Client: The target is a 4Fe-4S ferredoxin-type domain-containing protein from Bacteroidales: MQRMNRRQWLGRVGGIAFGSMAFTSCGTRPEALAEVENVSPRVADAYEPISQIDCVACDNCMPCPYGINIPDNLIFVDQARYRGYLPGELDDQDFKSKADIFFDRFCNSIPDPQQAQHCINCGQCLPMCPDHIDIPRRMAQITALTDLVRNLRCLEK

The starting nanobody, numbered sequentially, is: EVQLLESGGGLVQPGGSLRLSCAASGRASRIVSMAWFRQAPGKERELVSEINFLNSINYADSVKGRFTISRDNSKNTLYLQMNSLKPEDTAVYYCNALLIIEKRIYEYWGQGTLVTVSS

Predicted structure:
């Protein structure tokens, strides 16, 4: 590990449990990404482009019992769209570059315990959102994107 | 309405420093991201640096280690400290903000401030 990436994660606290899942971290970027067609079929099939969400961080859905910072995840996606690094279709020529940038900035902005991937689709947040955002679906979309980048970076399946 | 006003540009010799300011005024809003862009003559506008609502900071590779973005929330002002300036930093610098207003994200641009680095 450390070899392609001595730069390190030092600023990110990864407790013992986080350390056992270190290869899910964003701390290191490989020199080359896998090809999109070589990611696992399950990961590719789960991915769909993420349309505008329009969360305004009213916090009515918070707290999430699984630790997710729901508004932070949702607003991050919309701002990534405006800044031009939210990937679209898998066959877009710029998909890999956008997805890699998205992943790097997402993980540097939102601590791992607060990320969308911890959603279990329990649905407790749905009645609380005044804007009727399908929050579990959006968490799944973000998770599918970040899982796809983990495949591209690590080739670990 | 929201307005962004840049200042601090000017003529400076290579190796010099400038500090750009961007004052935001107008209706209250939630800041999603503030950024500096630049556009050199004959070139496309490029992102220089960004600070988002989670205080995550990103820099273009060409300015890392030389430029520092910061924000003073008490004055609604974004700054860009530019050190070790090079002729290739010559450009019009634009302030940019993404704001939530009435349940949507809107993008705002300043008018720009010229920075010339010349020997």
């Amino acid at each position: 590990m450390q070899r392609m990436n001595r730069r390190q994660w030092l600023g990110r606290v990864g407790g013992i449990a986080f350390g056992s899942m270190a290869f899910t971290s964003c701390g290191t970027r490989p020199e080359a990404l896998a090809e999109v067609e070589n990611v696992s079929p399950r990961v590719a099939d789960a991915y769909e482009p993420i349309s505008q969400i329009d969360c305004v961080a009213c916090d009515n859905c918070m707290p999430c019992p699984y630790g997710i910072n729901i508004p932070d995840n949702l607003i991050f996606v919309d701002q990534a769209r405006y800044r031009g690094y939210l990937p679209g279709e898998l066959d877009d020529q710029d998909f890999k570059s956008k997805a890699d940038i998205f992943f790097d900035r997402f993980c540097n902005s939102i601590p791992d315990p607060q990320q969308a991937q911890h959603c279990i689709n329990c649905g407790q947040c749905l009645p609380m959102c005044p804007d009727h955002i399908d929050i579990p679906r959006r968490m799944a979309q973000i998770t599918a994107l970040t899982d796809l980048v983990r495949n591209l970076r690590c080739l670990e399946k | 309405e929201v307005q962004l006003l840049e200042s601090g540009g000017g003529l400076v010799q290579p190796g010099g420093s400038l500090r750009l300011s961007c004052a935001a005024s107008g209706r209250a809003s939630r800041i999603v991201s503030m950024a500096w862009f630049r556009q050199a003559p004959g070139k496309e506008r490029e992102l220089v640096s960004e600070i988002n609502f989670l205080n995550s900071i990103n820099y273009a590779d060409s300015v890392k280690g030389r430029f520092t973005i910061s924000r003073d929330n008490s004055k609604n002002t974004l700054y860009l400290q530019m050190n070790s300036l090079k002729p290739e930093d010559t450009a019009v610098y634009y302030c940019n903000a993404l704001l939530i207003i009435e349940k949507r994200i809107y993008e705002y641009w300043g008018q720009g401030t010229l920075v010339t680095v010349s020997s």

Where do they meet?

Consultant: Binder CDR1 and CDR2 face the target's helical residues, including Asp72, Ile75, Phe76, Arg83, Arg105 and Ser109. CDR3 reaches target Tyr82 and Arg83, plus loop residues Val56 and Asp131. All structures and binding effects here are computed, with no experimental test behind them.

Client: The first step changes binder Val32 to Ile and Ser56 to Gly. What happens?

Consultant: The modelled interaction gets weaker. Ile32 keeps target Ile75 but loses Gln79, and glycine lacks the hydroxyl for hydrogen bonding to target Ser109. The starting design remains the current lead.

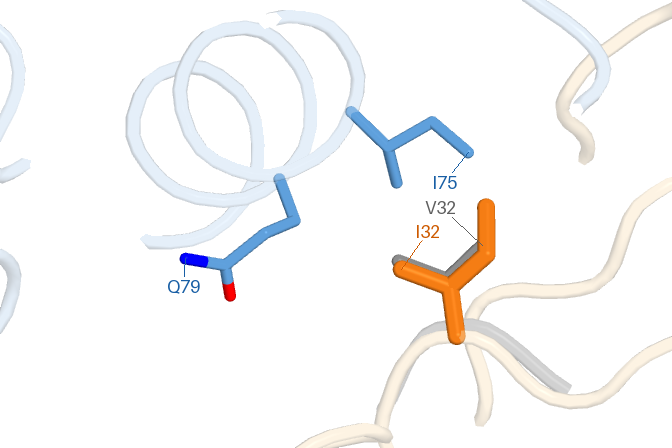
Val32 to Ile near target Ile75 and Gln79, with the old side chain gray, the new orange and target residues blue. Throughout, dashed lines are the polar contacts of just the one model drawn; the text follows the consensus of the predictions, so the two can differ.

Client: Leu54 to Val and Leu98 to Asn?

Consultant: These substitutions are expected to reduce affinity sharply, and no reliable pose emerges. Leu54 rests against target Asp72, Ser109 and Ile110, and Leu98 against Gln79, Tyr82 and Arg83. Shorter or more polar replacements may cover these surfaces poorly.

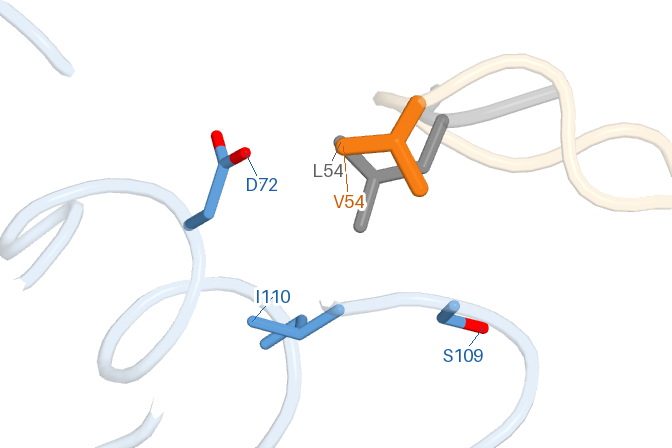
Leu54 to Val beside target Asp72, Ser109 and Ile110.

Client: Glu50 to Ser and Glu107 to Tyr?

Consultant: The modelled interaction gets much weaker, with the binder's placement uncertain. Both glutamates pair with target Arg83, and Glu50 also with Arg105, so removing their negative charge plausibly leaves those arginines uncompensated.

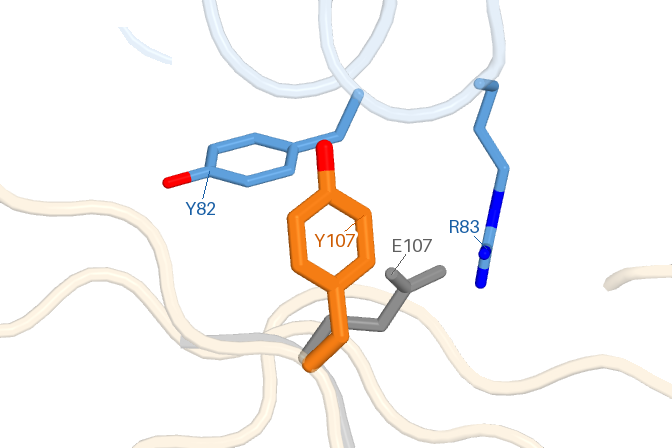
Glu107 to Tyr near target Tyr82 and Arg83, overlaid on the earlier pose.

Client: Ser56 to Ala and Ile105 to Val?

Consultant: Expect reduced affinity. Ala56 still touches target Ser109 and Val105 still touches target Tyr82, but both lose their hydrogen bonds. Position 105 bonds through its backbone, so that loss suggests a small displacement.

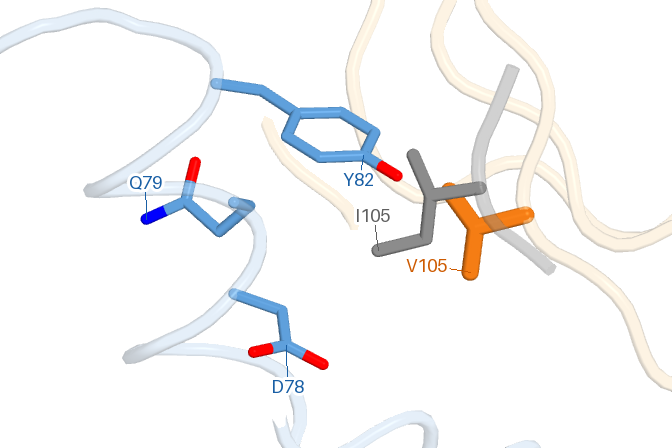
Ile105 to Val near target Asp78, Gln79 and Tyr82.

Client: Phe53 to Trp and Asn58 to His?

Consultant: The modelled interaction gets stronger, making this the current lead. Trp53 retains the packing against target Asp72, Ile75 and Phe76, while its ring NH allows a hydrogen bond to Asp72. His58 adds one to target Arg105. Either could explain the gain.

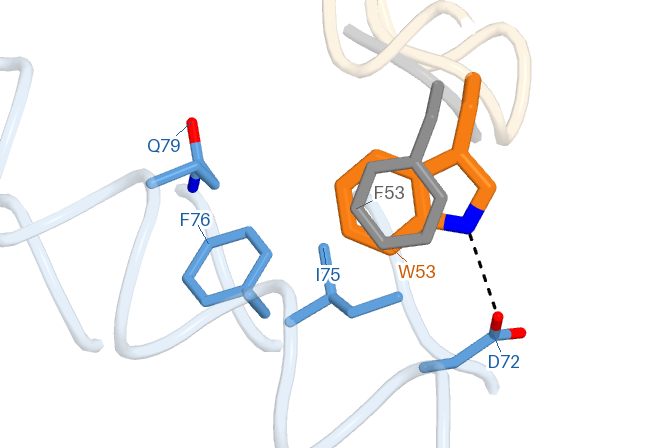
Phe53 to Trp among target Asp72, Ile75, Phe76 and Gln79.

Client: Trp53 to Leu and Ser56 to Leu?

Consultant: A large reduction in affinity is expected, and no pose is trustworthy. Leucine offers neither tryptophan's broad ring and bond to target Asp72 nor serine's bonds to target Ser109 and the Asn108 backbone.

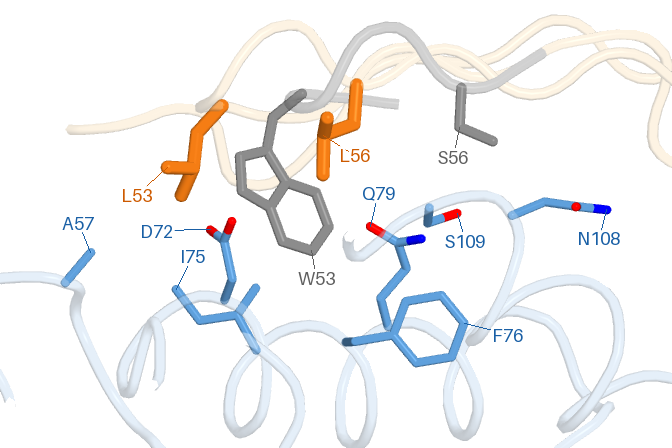
Trp53 to Leu and Ser56 to Leu near target Asp72, Ile75, Phe76, Asn108 and Ser109.

Client: Asn52 to Lys and Leu98 to Phe?

Consultant: The modelled interaction weakens greatly. Lys52 keeps the bond to target Ser109 and adds a salt bridge to Asp72, while Phe98 adds contact with Gln79. However, the binder shifts, breaking the links from its Ser33 to target Arg83 and its Glu50 to target Arg105, which may outweigh those gains.

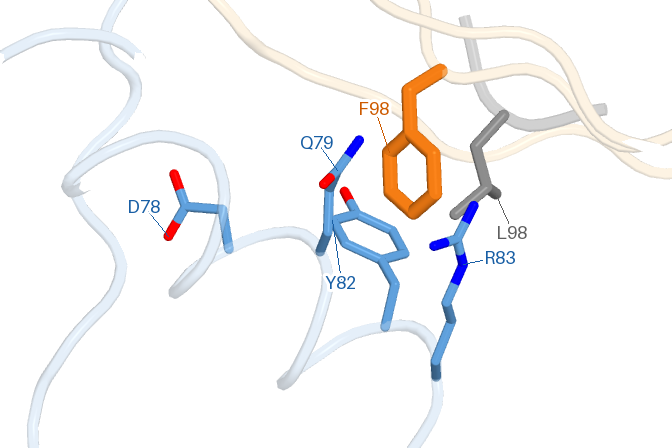
Leu98 to Phe beside target Gln79, Tyr82 and Arg83.

Client: Ala35 to Thr and Leu54 to Arg?

Consultant: These are expected to reduce affinity greatly. Thr35 gains a hydrogen bond to target Arg83, while Arg54 trades packing on target Asp72 and Ser109 for a salt bridge to Asp72. The new bonds may not repay the lost hydrophobic cover.

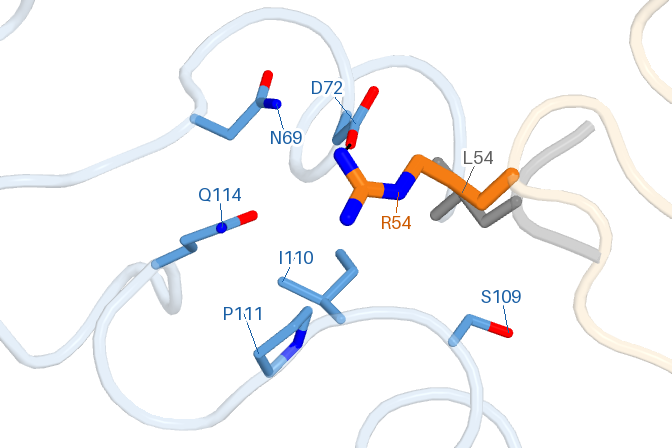
Leu54 to Arg near target Asp72, Ser109 and Ile110.

Client: Arg30 to Met and Asn52 to Gln?

Consultant: The result is a much weaker modelled interaction. Met30 cannot reproduce arginine's hydrogen bond to the backbone of target Ala57, and the longer Gln52 loses the bond to target Ser109. The binder also moves.

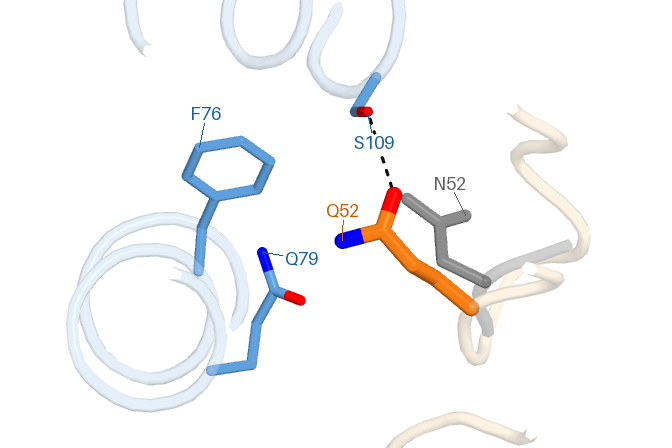
Asn52 to Gln near target Phe76, Gln79 and Ser109.

Client: Glu50 to Asp and Lys103 to Arg?

Consultant: This pair is expected to enhance affinity and becomes the current lead. Asp50 keeps the salt bridge to target Arg105 and packs against Arg83, though without bridging it. Arg103 retains target Val56 and Asp131 and also reaches Pro130. The pose shifts, adding backbone bonds from binder Ser33 and Ser56 to target Arg83 and Arg105 respectively, while binder Asn52 releases target Ser109. Keeping the charges while adjusting their reach may improve the fit.

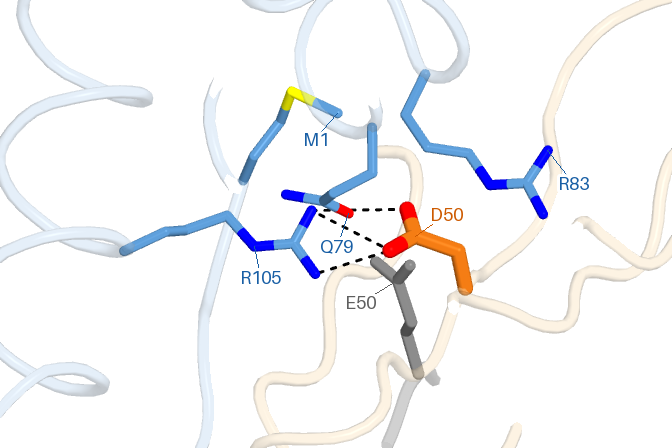
Glu50 to Asp near target Gln79, Arg83 and Arg105.

Client: Ser33 to Asn and Leu98 to Glu?

Consultant: The modelled interaction gets far weaker. Glu98 forms a salt bridge with target Arg83 but gives up packing against it and Gln79, and Asn33 loses serine's bonds to Arg83. In the shifted pose, binder Val32 also leaves target Ile75 and Gln79.

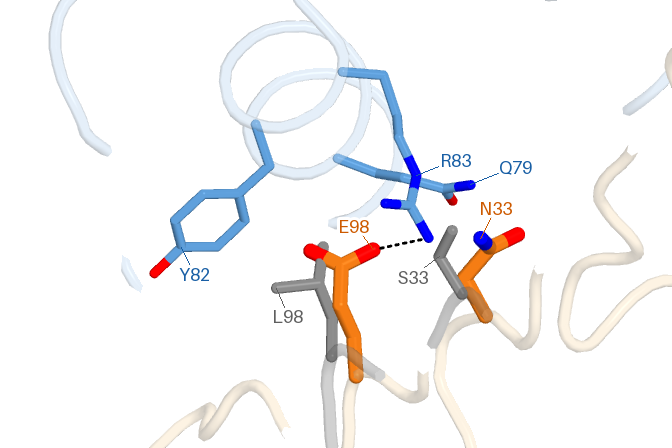
Leu98 to Glu and Ser33 to Asn beside target Gln79, Tyr82 and Arg83.

Client: Ser33 to Trp and Ile105 to Phe?

Consultant: Affinity is expected to fall. Trp33 lies against target Gln79, Tyr82 and Arg83, and Phe105 reaches target Asp78, but the bonds from position 33 to Arg83 disappear. The added bulk may be what displaces the binder.

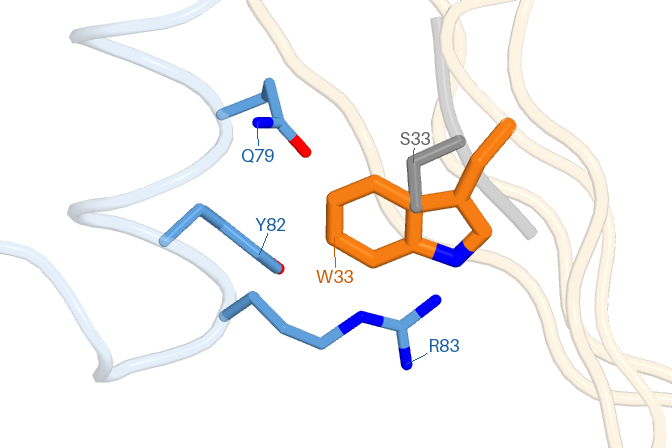
Ser33 to Trp beside target Gln79, Tyr82 and Arg83.

Client: Arg30 to Lys and Leu54 to Ile?

Consultant: The modelled interaction weakens. Lys30 preserves the bond to target Ala57, but Ile54, branching closer to the backbone, keeps target Ser109 and loses Ile110. Binder Ser56 also switches from target Arg105 to Ser109.

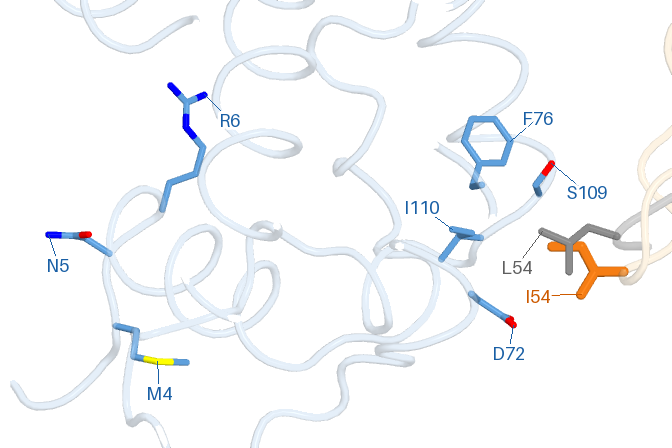
Leu54 to Ile near target Asp72, Ser109 and Ile110.

Client: Trp53 to Tyr and Ile57 to Val?

Consultant: Reduced affinity is expected. Tyr53 still bonds to target Asp72 and touches Ile75, but loses Phe76 and Gln79 as the pose shifts. Binder position 57 only grazes target Arg105 either way, so the smaller ring is the likelier cause.

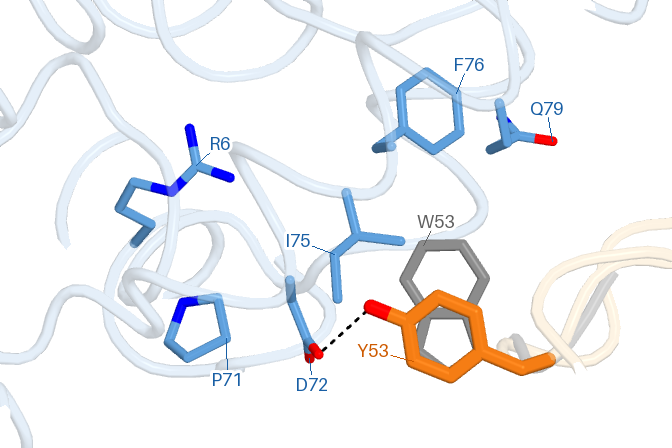
Trp53 to Tyr among target Asp72, Ile75, Phe76 and Gln79.

Client: Ala35 to Asp and Asn96 to Asp?

Consultant: The modelled interaction gets much weaker, although both aspartates form salt bridges with target Arg83. The binder shifts, and its Asp50 stops packing against that arginine. Clustering acids here may cost more in repulsion and lost hydration than it returns.

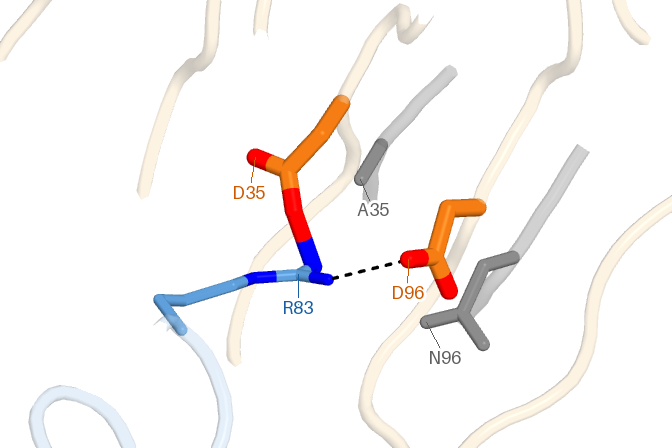
Asn96 to Asp and Ala35 to Asp around target Arg83.

Client: Ser33 to Thr and Ser56 to Thr?

Consultant: These should reduce predicted affinity. Thr33 keeps a hydrogen bond to target Arg83 but loses the backbone one. Thr56 exchanges bonds to target Arg105 for packing against Asn108 and Ser109. Even an extra methyl may disturb the bonding geometry.

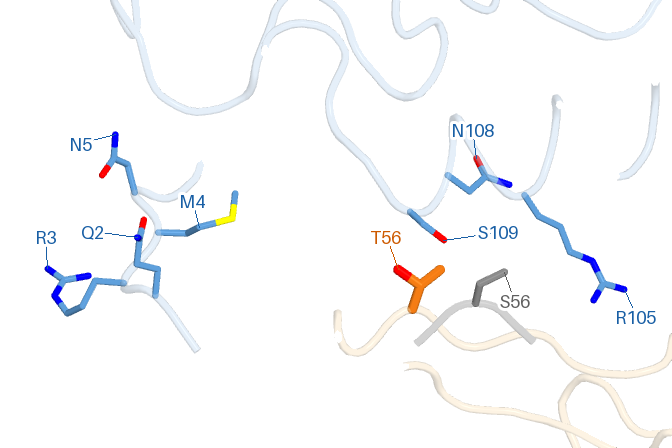
Ser56 to Thr near target Arg105, Asn108 and Ser109.

Client: His58 to Asp and Leu98 to Phe?

Consultant: The modelled interaction strengthens, and this becomes the current lead. Phe98 lies against target Tyr82 and Arg83, which can suit an aromatic ring, though it loses Gln79. Asp58 has little contact with target Arg105, where histidine packs, but may attract it from a distance. The contacts don't clearly explain the gain. Since Phe98 also appears in the weaker Lys52 variant, context seems to matter.

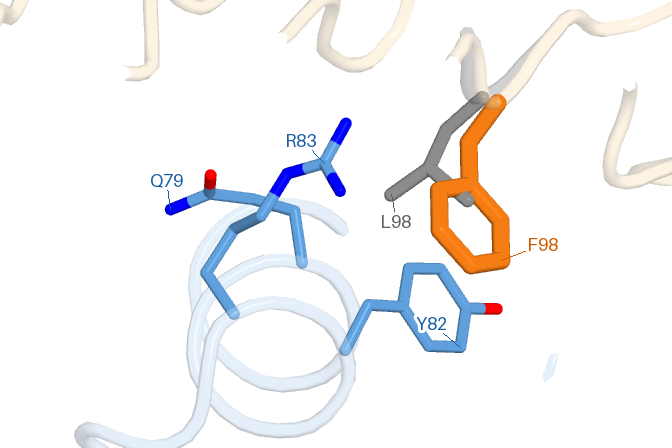
Leu98 to Phe against target Gln79, Tyr82 and Arg83.

Client: Asn52 to Phe and Ser56 to Leu?

Consultant: Expect a steep reduction in affinity. Phe52 extends the contact with target Gln79 to Ile75 and Phe76, but binder Val32 loses Ile75. Leu56 abandons the bonds to target Arg105 to rest against Asn108 and Ser109. Both positions may need small polar residues.

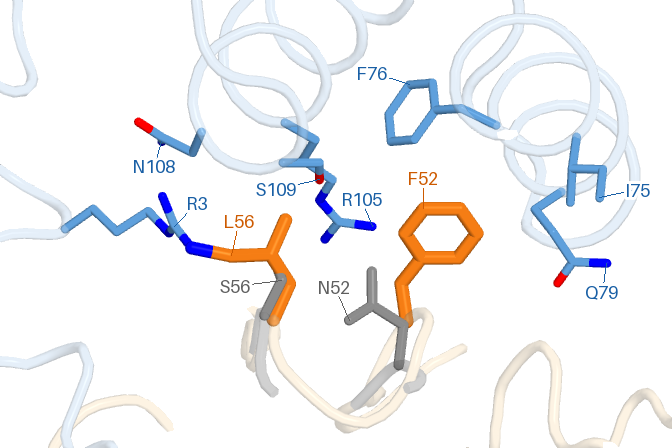
Asn52 to Phe and Ser56 to Leu near target Ile75, Phe76, Arg105 and Ser109, with the old binder overlaid on the new pose.

Client: Which design comes out best overall?

Consultant: The one carrying Asp50, Trp53, Asp58, Phe98 and Arg103. Its modelled interaction is far stronger than the starting design's, and its interface is confidently predicted: EVQLLESGGGLVQPGGSLRLSCAASGRASRIVSMAWFRQAPGKERELVSDINWLNSIDYADSVKGRFTISRDNSKNTLYLQMNSLKPEDTAVYYCNAFLIIERRIYEYWGQGTLVTVSS

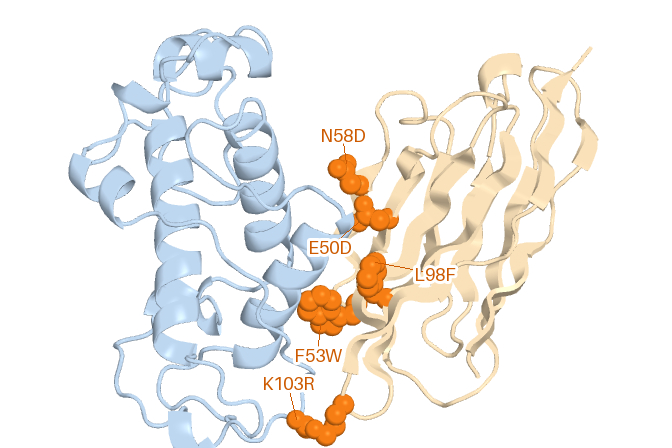
The final complex, with the target pale blue, the binder pale orange and side chains that differ from the start as orange spheres.

Client: What does this target want from a binder?

Consultant: The predictions favor tryptophan at binder position 53, covering target Ile75 and Phe76 while bonding to Asp72, and leucine at 54 against target Ser109 and Ile110. Position 98 suits a sizeable hydrophobic side chain against target Tyr82 and Arg83.

Around target Arg83 and Arg105, they favor an acid at binder 50 and compact hydrogen bonders: Ser33, Ser56 and Asn96. Toward the target's loops, binder Arg30 bonds to Ala57, and binder Arg103 spans Val56 and Asp131.

They argue against enlarging binder 33, 52 or 56, removing the acids at 50 and 107 together, crowding more acids around target Arg83, or trading hydrophobic packing for salt bridges. Because the substitutions come in pairs, each single-position preference remains an inference.